Client: My target is a TIGR02281 family clan AA aspartic protease from a Deltaproteobacteria bacterium: MRRLLALLGLAAALVATRGRADWSGVGGREVPLQGDGKTWTVRATLNGSVQGQFLLDTGATYCVISQGIARRLGLRTSGEHVTVVTANGQMSVPLVTIRYFDLGSNRARDVKAVVHDSVAPPLDGLLGLSFLNNFAYVIDAKQRVVRLRPGG

My starting design is a 64-residue minibinder: MTERERRALEAAARLARELYGPDVEADFEGAEVAFEPDMVQVRLPFRADGEPYVADFVMPRSDV

The two are predicted to dock like this:
């Protein structure tokens, strides 16, 4: 548990010094990151229309969306629940499926997310492994981007 | 170096060439590899367009 968090936290500390030369065969793979090198947030679009700012969290099995985001998506939260483990113990939260989860042009389909108000505004949730495991990616801290490629 | 470490370094270098351009020169001697249950992380020094980089490449274990 600690090793997984530390490993991905260390990824956020690396620095790359170059902008990329114009490479016309590659588009939409770079997504801006905001943050201080220890934490990163990224803008996502859900189901093609609902935008939010998400904290990159490789320790989270599921993405997390706020109750407000779930309402804007029209998702019902009365169905399936899962138990998640937090620093404060276990809790039961609604499990939903987000049909399209986009970071720039990088789309994951049928992304499992839990509904919980676990982050303070202006953040809308967590970008977890249910999204990230669809991709190989590199964190370029100096240029403040994540570069993604669909995983195999 | 183990066979799985070699595969991880080669996968990271391929991803670097895909994302930073075909002229990437990877420094495997300076690299660090960490294996997790579902992912492999490679901290790789490399050069692209004559400029040095050190970046973390995170790849599914199935890609390595």
């Amino acid at each position: 548990m600690r090793r997984l968090l530390a490993l991905l936290g260390l990824a956020a500390a690396l620095v790359a010094t170059r902008g990329r030369a114009d490479w016309s065969g590659v588009g939409g793979r770079e997504v801006p990151l905001q943050g201080d090198g220890k934490t990163w947030t990224v803008r996502a679009t859900l189901n093609g229309s609902v935008q939010g700012q998400f904290l990159l969290d490789t320790g989270a099995t599921y993405c997390v969306i706020s109750q407000g985001i779930a309402r804007r998506l029209g998702l019902r939260t009365s169905g399936e629940h899962v138990t998640v483990v937090t620093a404060n113990g276990q809790m039961s939260v609604p499990l939903v499926t987000i049909r399209y989860f986009d970071l720039g042009s990088n789309r994951a389909r049928d992304v499992k997310a839990v509904v919980h108000d676990s982050v303070a505004p202006p953040l809308d949730g967590l970008l977890g492994l249910s999204f990230l495991n669809n991709f190989a990616y590199v964190i370029d801290a100096k240029q403040r981007v994540v570069r993604l490629r669909p995983g195999g | 170096m183990t066979e799985r470490e070699r595969r991880a370094l080669e996968a990271a270098a391929r991803l670097a060439r895909e994302l930073y351009g075909p002229d990437v020169e990877a420094d495997f001697e300076g690299a660090e590899v960490a294996f997790e249950p579902d992912m492999v992380q490679v901290r790789l020094p490399f050069r692209a367009d004559g400029e040095p980089y050190v970046a973390d490449f995170v790849m599914p274990r199935s890609d390595v």

Where does it sit?

Consultant: The binder's third strand pairs with a target strand through backbone hydrogen bonds to Y137 and I139. Its first helix lies against target V138, D140, R147 and R149, a patch mixing nonpolar surface with charge. All structures and binding effects here are predictions from evaluating computer-modelled interfaces, not measurements.

Client: What does Y53E do in the binder's third strand?

Consultant: Predicted binding is essentially unchanged, so the starting design remains the baseline. Y53 rests against target A16, whereas glutamate sits near the like charge of target D140, and the pose shifts. That looks unfavorable, so the contacts do not explain the neutral result.

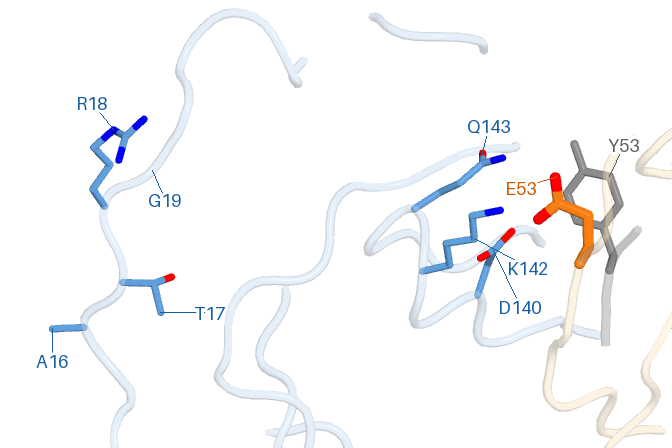
Y53E near target A16, D140 and K142, with the old side chain gray, the new one orange and target residues blue. The close-ups each come from a single predicted structure, whose polar contacts are dashed; the discussion ignores those that don't recur across predictions.

Client: And D63E, in the binder's tail?

Consultant: This mutant is predicted to bind better and becomes the baseline. Both acids form a salt bridge with target R149 and a hydrogen bond to the backbone of target G152. Glutamate also touches target G151, while binder L15 gains contact with target A136. The extra methylene may allow a closer fit around the same charge pair.

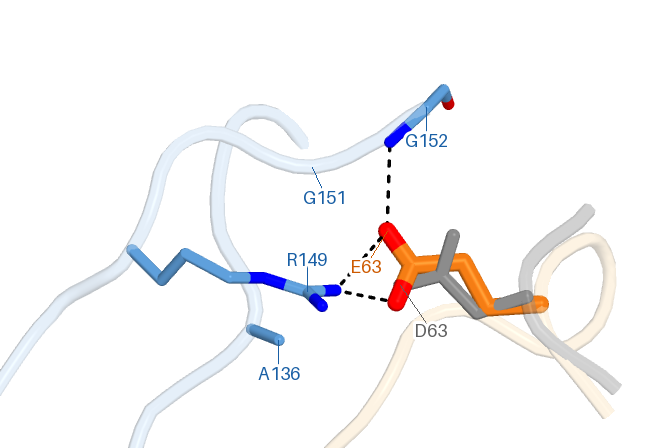
D63E with target A136, R149, G151 and G152.

Client: How does L19Y fare in the first helix?

Consultant: The calculation strongly disfavors it. L19 lies against target V138 and R147, with a backbone hydrogen bond to the latter. The mutant has no reliable pose, so the cause is uncertain.

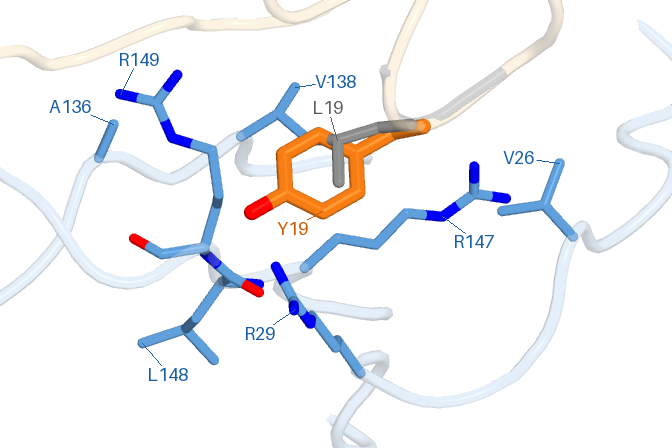
L19Y overlaid on the baseline pose, beside target V138, R147 and R149.

Client: What about V54Q in the third strand?

Consultant: Predicted binding is reduced. Neither residue holds a consistent target contact, but the pose shifts. Valine suits strands, so the effect may come through the binder's own structure.

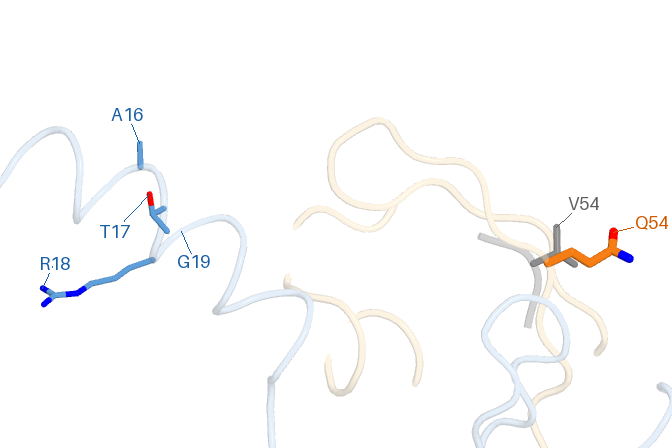
V54Q with target A16, T17, R18 and G19.

Client: What happens with Y20F in the helix?

Consultant: It is predicted to bind far worse. Y20 leans on target R147 and hydrogen bonds to target D140. Phenylalanine lacks the hydroxyl for that bond, which may be why the mutant cannot be placed with confidence.

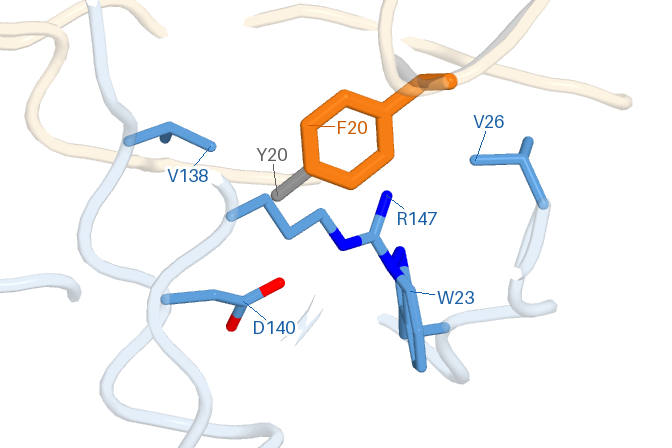
Y20F overlaid on the baseline pose, near target V138, D140 and R147.

Client: And Y20H?

Consultant: Predicted binding drops sharply, and tyrosine stays. Again no dependable pose emerges. Histidine can form hydrogen bonds, but it is shorter and probably cannot reach target D140 as tyrosine does.

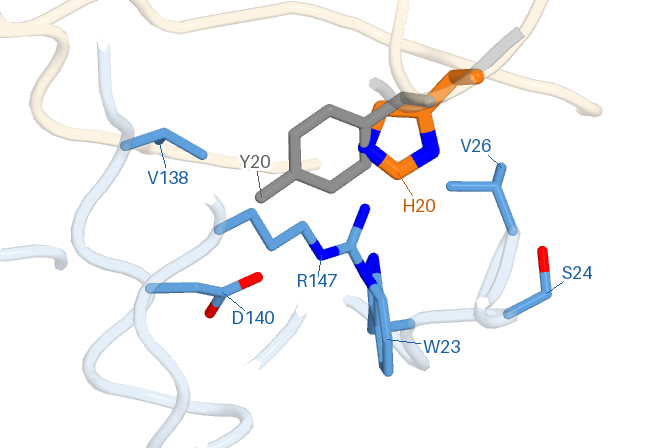
Y20H overlaid on the baseline pose, near target V138, D140 and R147.

Client: What does M39L do in the second strand?

Consultant: It leaves predicted binding about the same and is not kept. Methionine contacts target N133, while leucine only grazes target L129 and N133, apparently trading one modest contact for another.

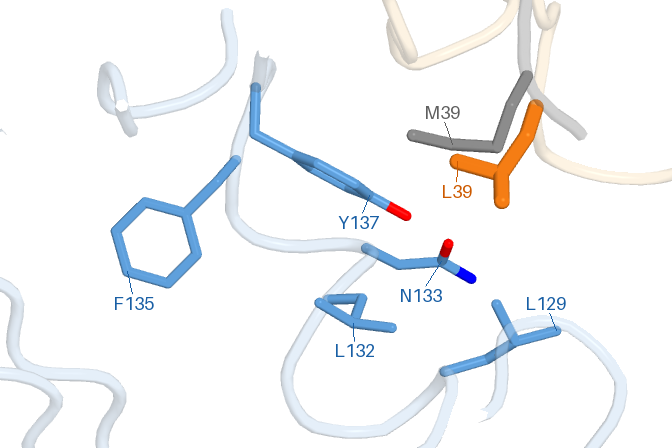
M39L beside target L129 and N133.

Client: And M39Y?

Consultant: This mutation is strongly favored by the calculation and joins D63E in the baseline. In place of methionine's contact with target N133, tyrosine settles against target L129 and T58 and hydrogen bonds to T58. A long aromatic side chain with a polar tip seems to reach surface that methionine and leucine leave largely unused.

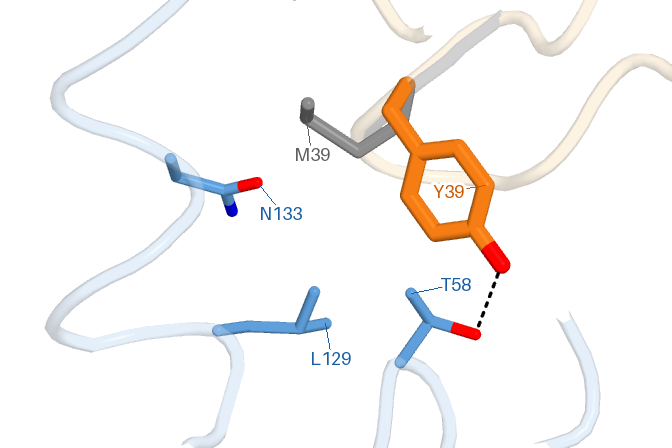
M39Y with target T58, L129 and N133, the old binder overlaid on the new pose.

Client: How about V58N in the binder's third strand?

Consultant: Predicted binding is greatly reduced. Asparagine keeps valine's backbone pairing and packing with target Y137. Elsewhere, binder L15 gains contact with target V138, but binder Y20 loses it, and binder E51 and Y53 let go of target K142. A polar residue less suited to strands may unsettle the wider interface.

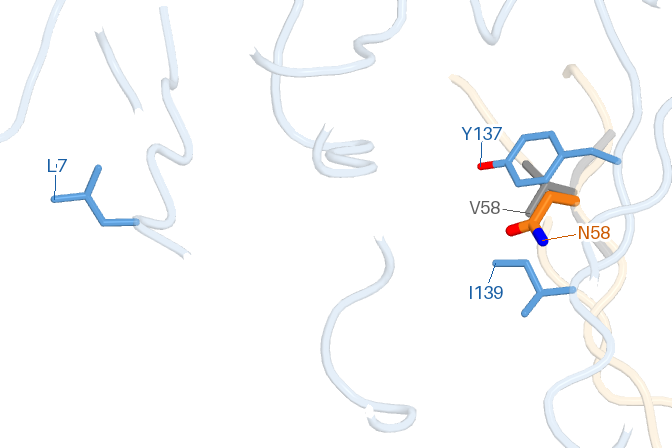
V58N with target L7, Y137 and I139.

Client: And D56R, on the same strand?

Consultant: The mutant is predicted to bind much worse. Backbone pairing with target I139 survives, arginine adds packing there, and binder Y39 gains a hydrogen bond to the backbone of target T58. These contacts do not explain the loss, though the charge reversal may matter.

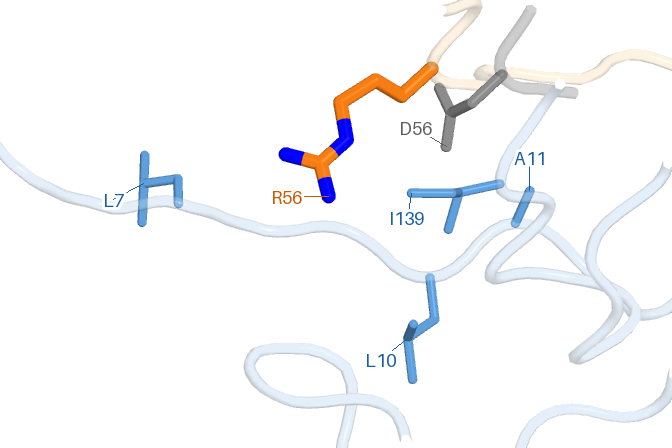
D56R with target L7, L10, A11 and I139.

Client: What does Y20F do now that the baseline carries Y39?

Consultant: It is again heavily disfavored. Here Y20 touches target V138 and R147 and hydrogen bonds to both D140 and R147. With phenylalanine the pose is unreliable, suggesting that the gain at binder position 39 cannot replace this hydroxyl.

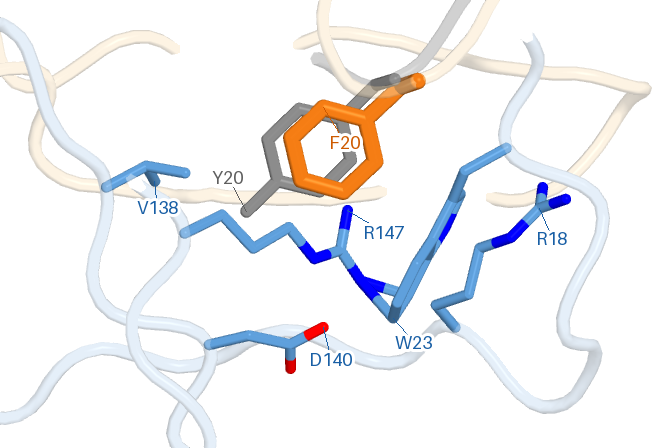
Y20F overlaid on the baseline pose, with target W23, V138, D140 and R147.

Client: What about V54L?

Consultant: It is predicted to bind worse. Valine has no stable target partner, and leucine merely brushes target V15. Meanwhile binder E51, P52 and Y53 all lose their contacts with target K142. As with glutamine, removing a beta-branched residue may alter how this stretch of strand sits.

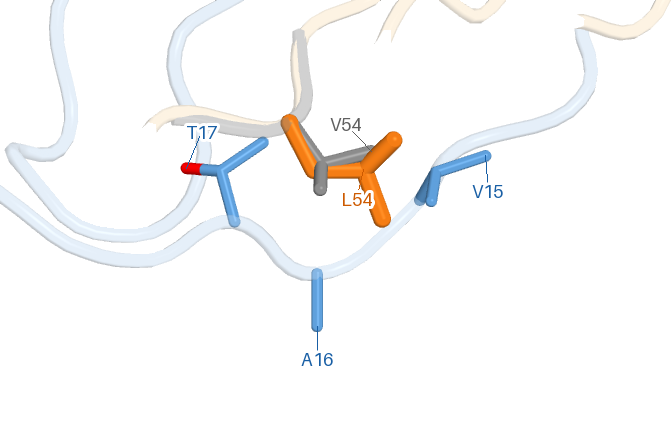
V54L with target V15, A16 and T17, the old binder overlaid on the new pose.

Client: How does V58L fare?

Consultant: Predicted binding falls steeply. Leucine retains the backbone pairing and packing with target Y137 and also touches target I139, so the contacts show no obvious defect. Valine's compact shape and strand preference may matter more than added nonpolar surface.

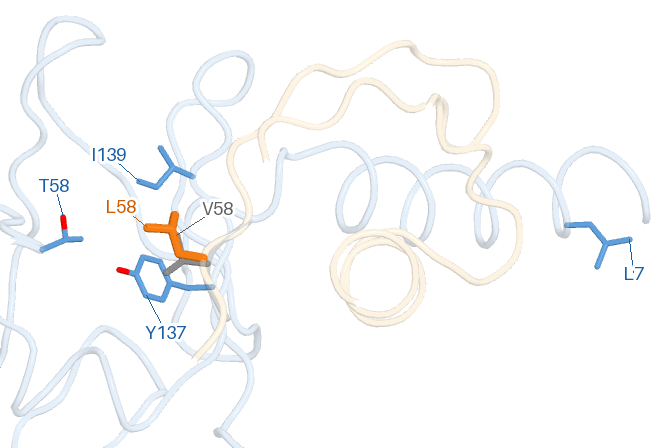
V58L beside target Y137 and I139.

Client: And E63L in the tail?

Consultant: The calculation disfavors it by a wide margin. Leucine touches target G151 but gives up the salt bridge to R149 and the hydrogen bond to G152. Binder Y20 also loses contact with target V138. The tail appears to need an acid as its anchor.

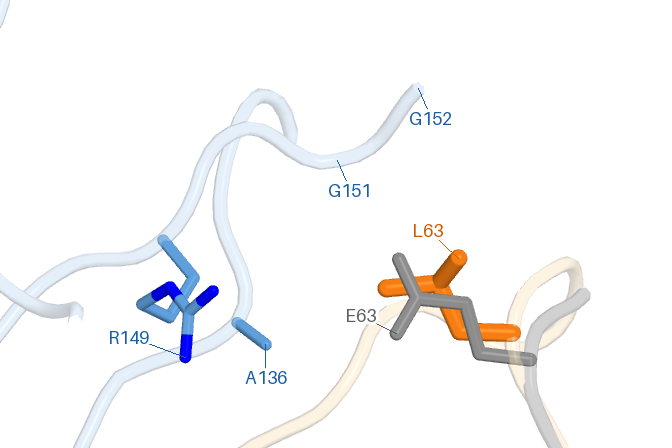
E63L with target R149, G151 and G152.

Client: What does E18V do in the helix?

Consultant: This mutant is predicted to bind far worse. The salt bridge to target R149 gives way to simple packing, the pose moves, and binder Y53 parts from target K142. Together with E63L, this suggests that R149 is best met by both acids.

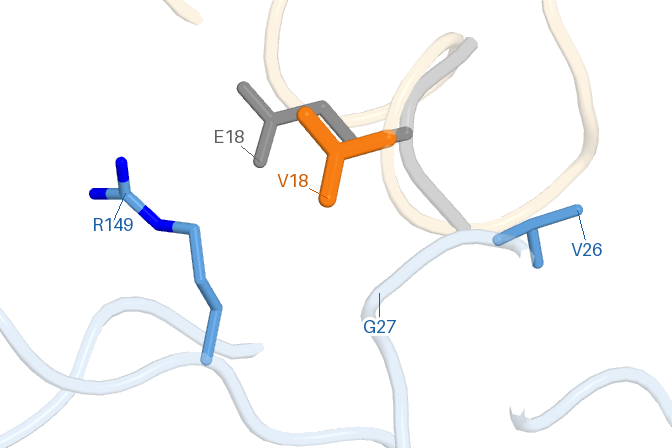
E18V with target V26, G27 and R149.

Client: What about V58E?

Consultant: Predicted binding is much poorer, so valine stays. V58 pairs with and rests against target Y137, whereas the mutant has no trustworthy pose. A flexible, charged side chain plausibly fits badly at this strand junction.

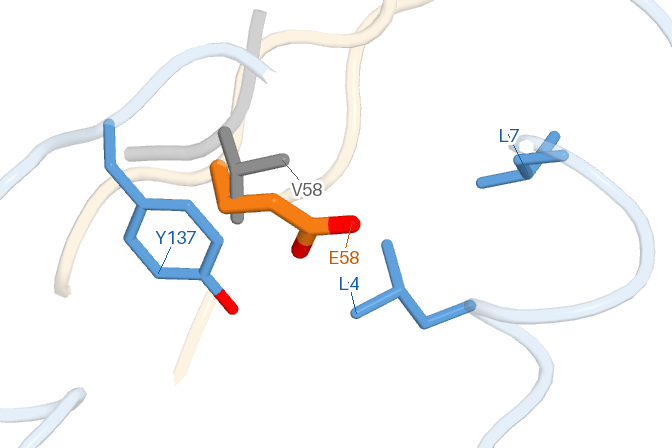
V58E with target L4, L7 and Y137.

Client: And L19F in the helix?

Consultant: Predicted binding is improved, and the mutation enters the baseline. Phenylalanine keeps leucine's contacts with target V138 and R147 and extends to Y137, L148 and R149, although binder Y39 loses its hydrogen bond and packing with target T58. The ring probably covers this surface more fully. Tyrosine's poor result may therefore reflect its hydroxyl more than its size, though that mutant has a different baseline.

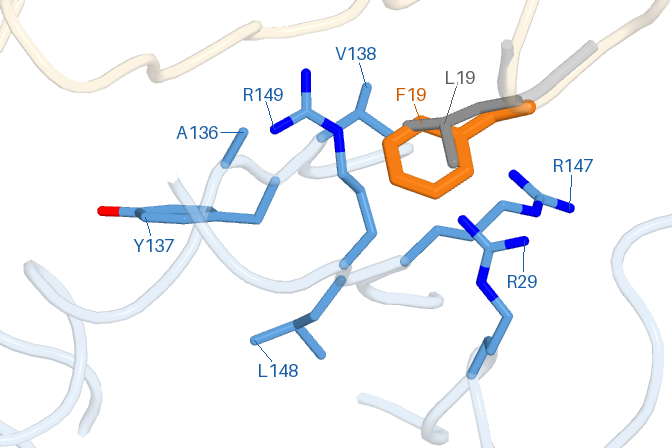
L19F with target Y137, V138, R147, L148 and R149.

Client: Which design comes out best overall?

Consultant: L19F+M39Y+D63E, which has a confidently modelled interface and is predicted to bind far better than the start: MTERERRALEAAARLAREFYGPDVEADFEGAEVAFEPDYVQVRLPFRADGEPYVADFVMPRSEV

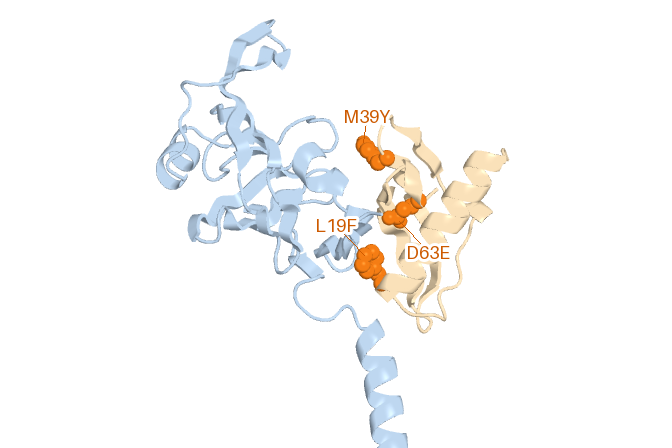
The final complex, with the target pale blue, the binder pale orange and side chains that differ from the start as orange spheres.

Client: So what does this target want from a binder?

Consultant: The predictions favor a strand that pairs with target Y137 and I139, carrying valine at binder position 58, aspartate over arginine at 56, and valine at 54 despite its lack of a steady contact. Beside it, binder residues 51 to 53 engage target K142.

On the helix, they favor a nonpolar ring at 19, over target V138 and the neighboring arginines, and tyrosine at 20, whose hydroxyl reaches target D140. Glutamates at binder positions 18 and 63 pair with target R149. Tyrosine is preferred at 39, against target L129, although its bond to target T58 does not persist in the best design.

The calculation disfavors replacing either glutamate with a nonpolar residue, removing the hydroxyl at 20, placing tyrosine at 19, and exchanging the valines at 54 and 58, even for leucine.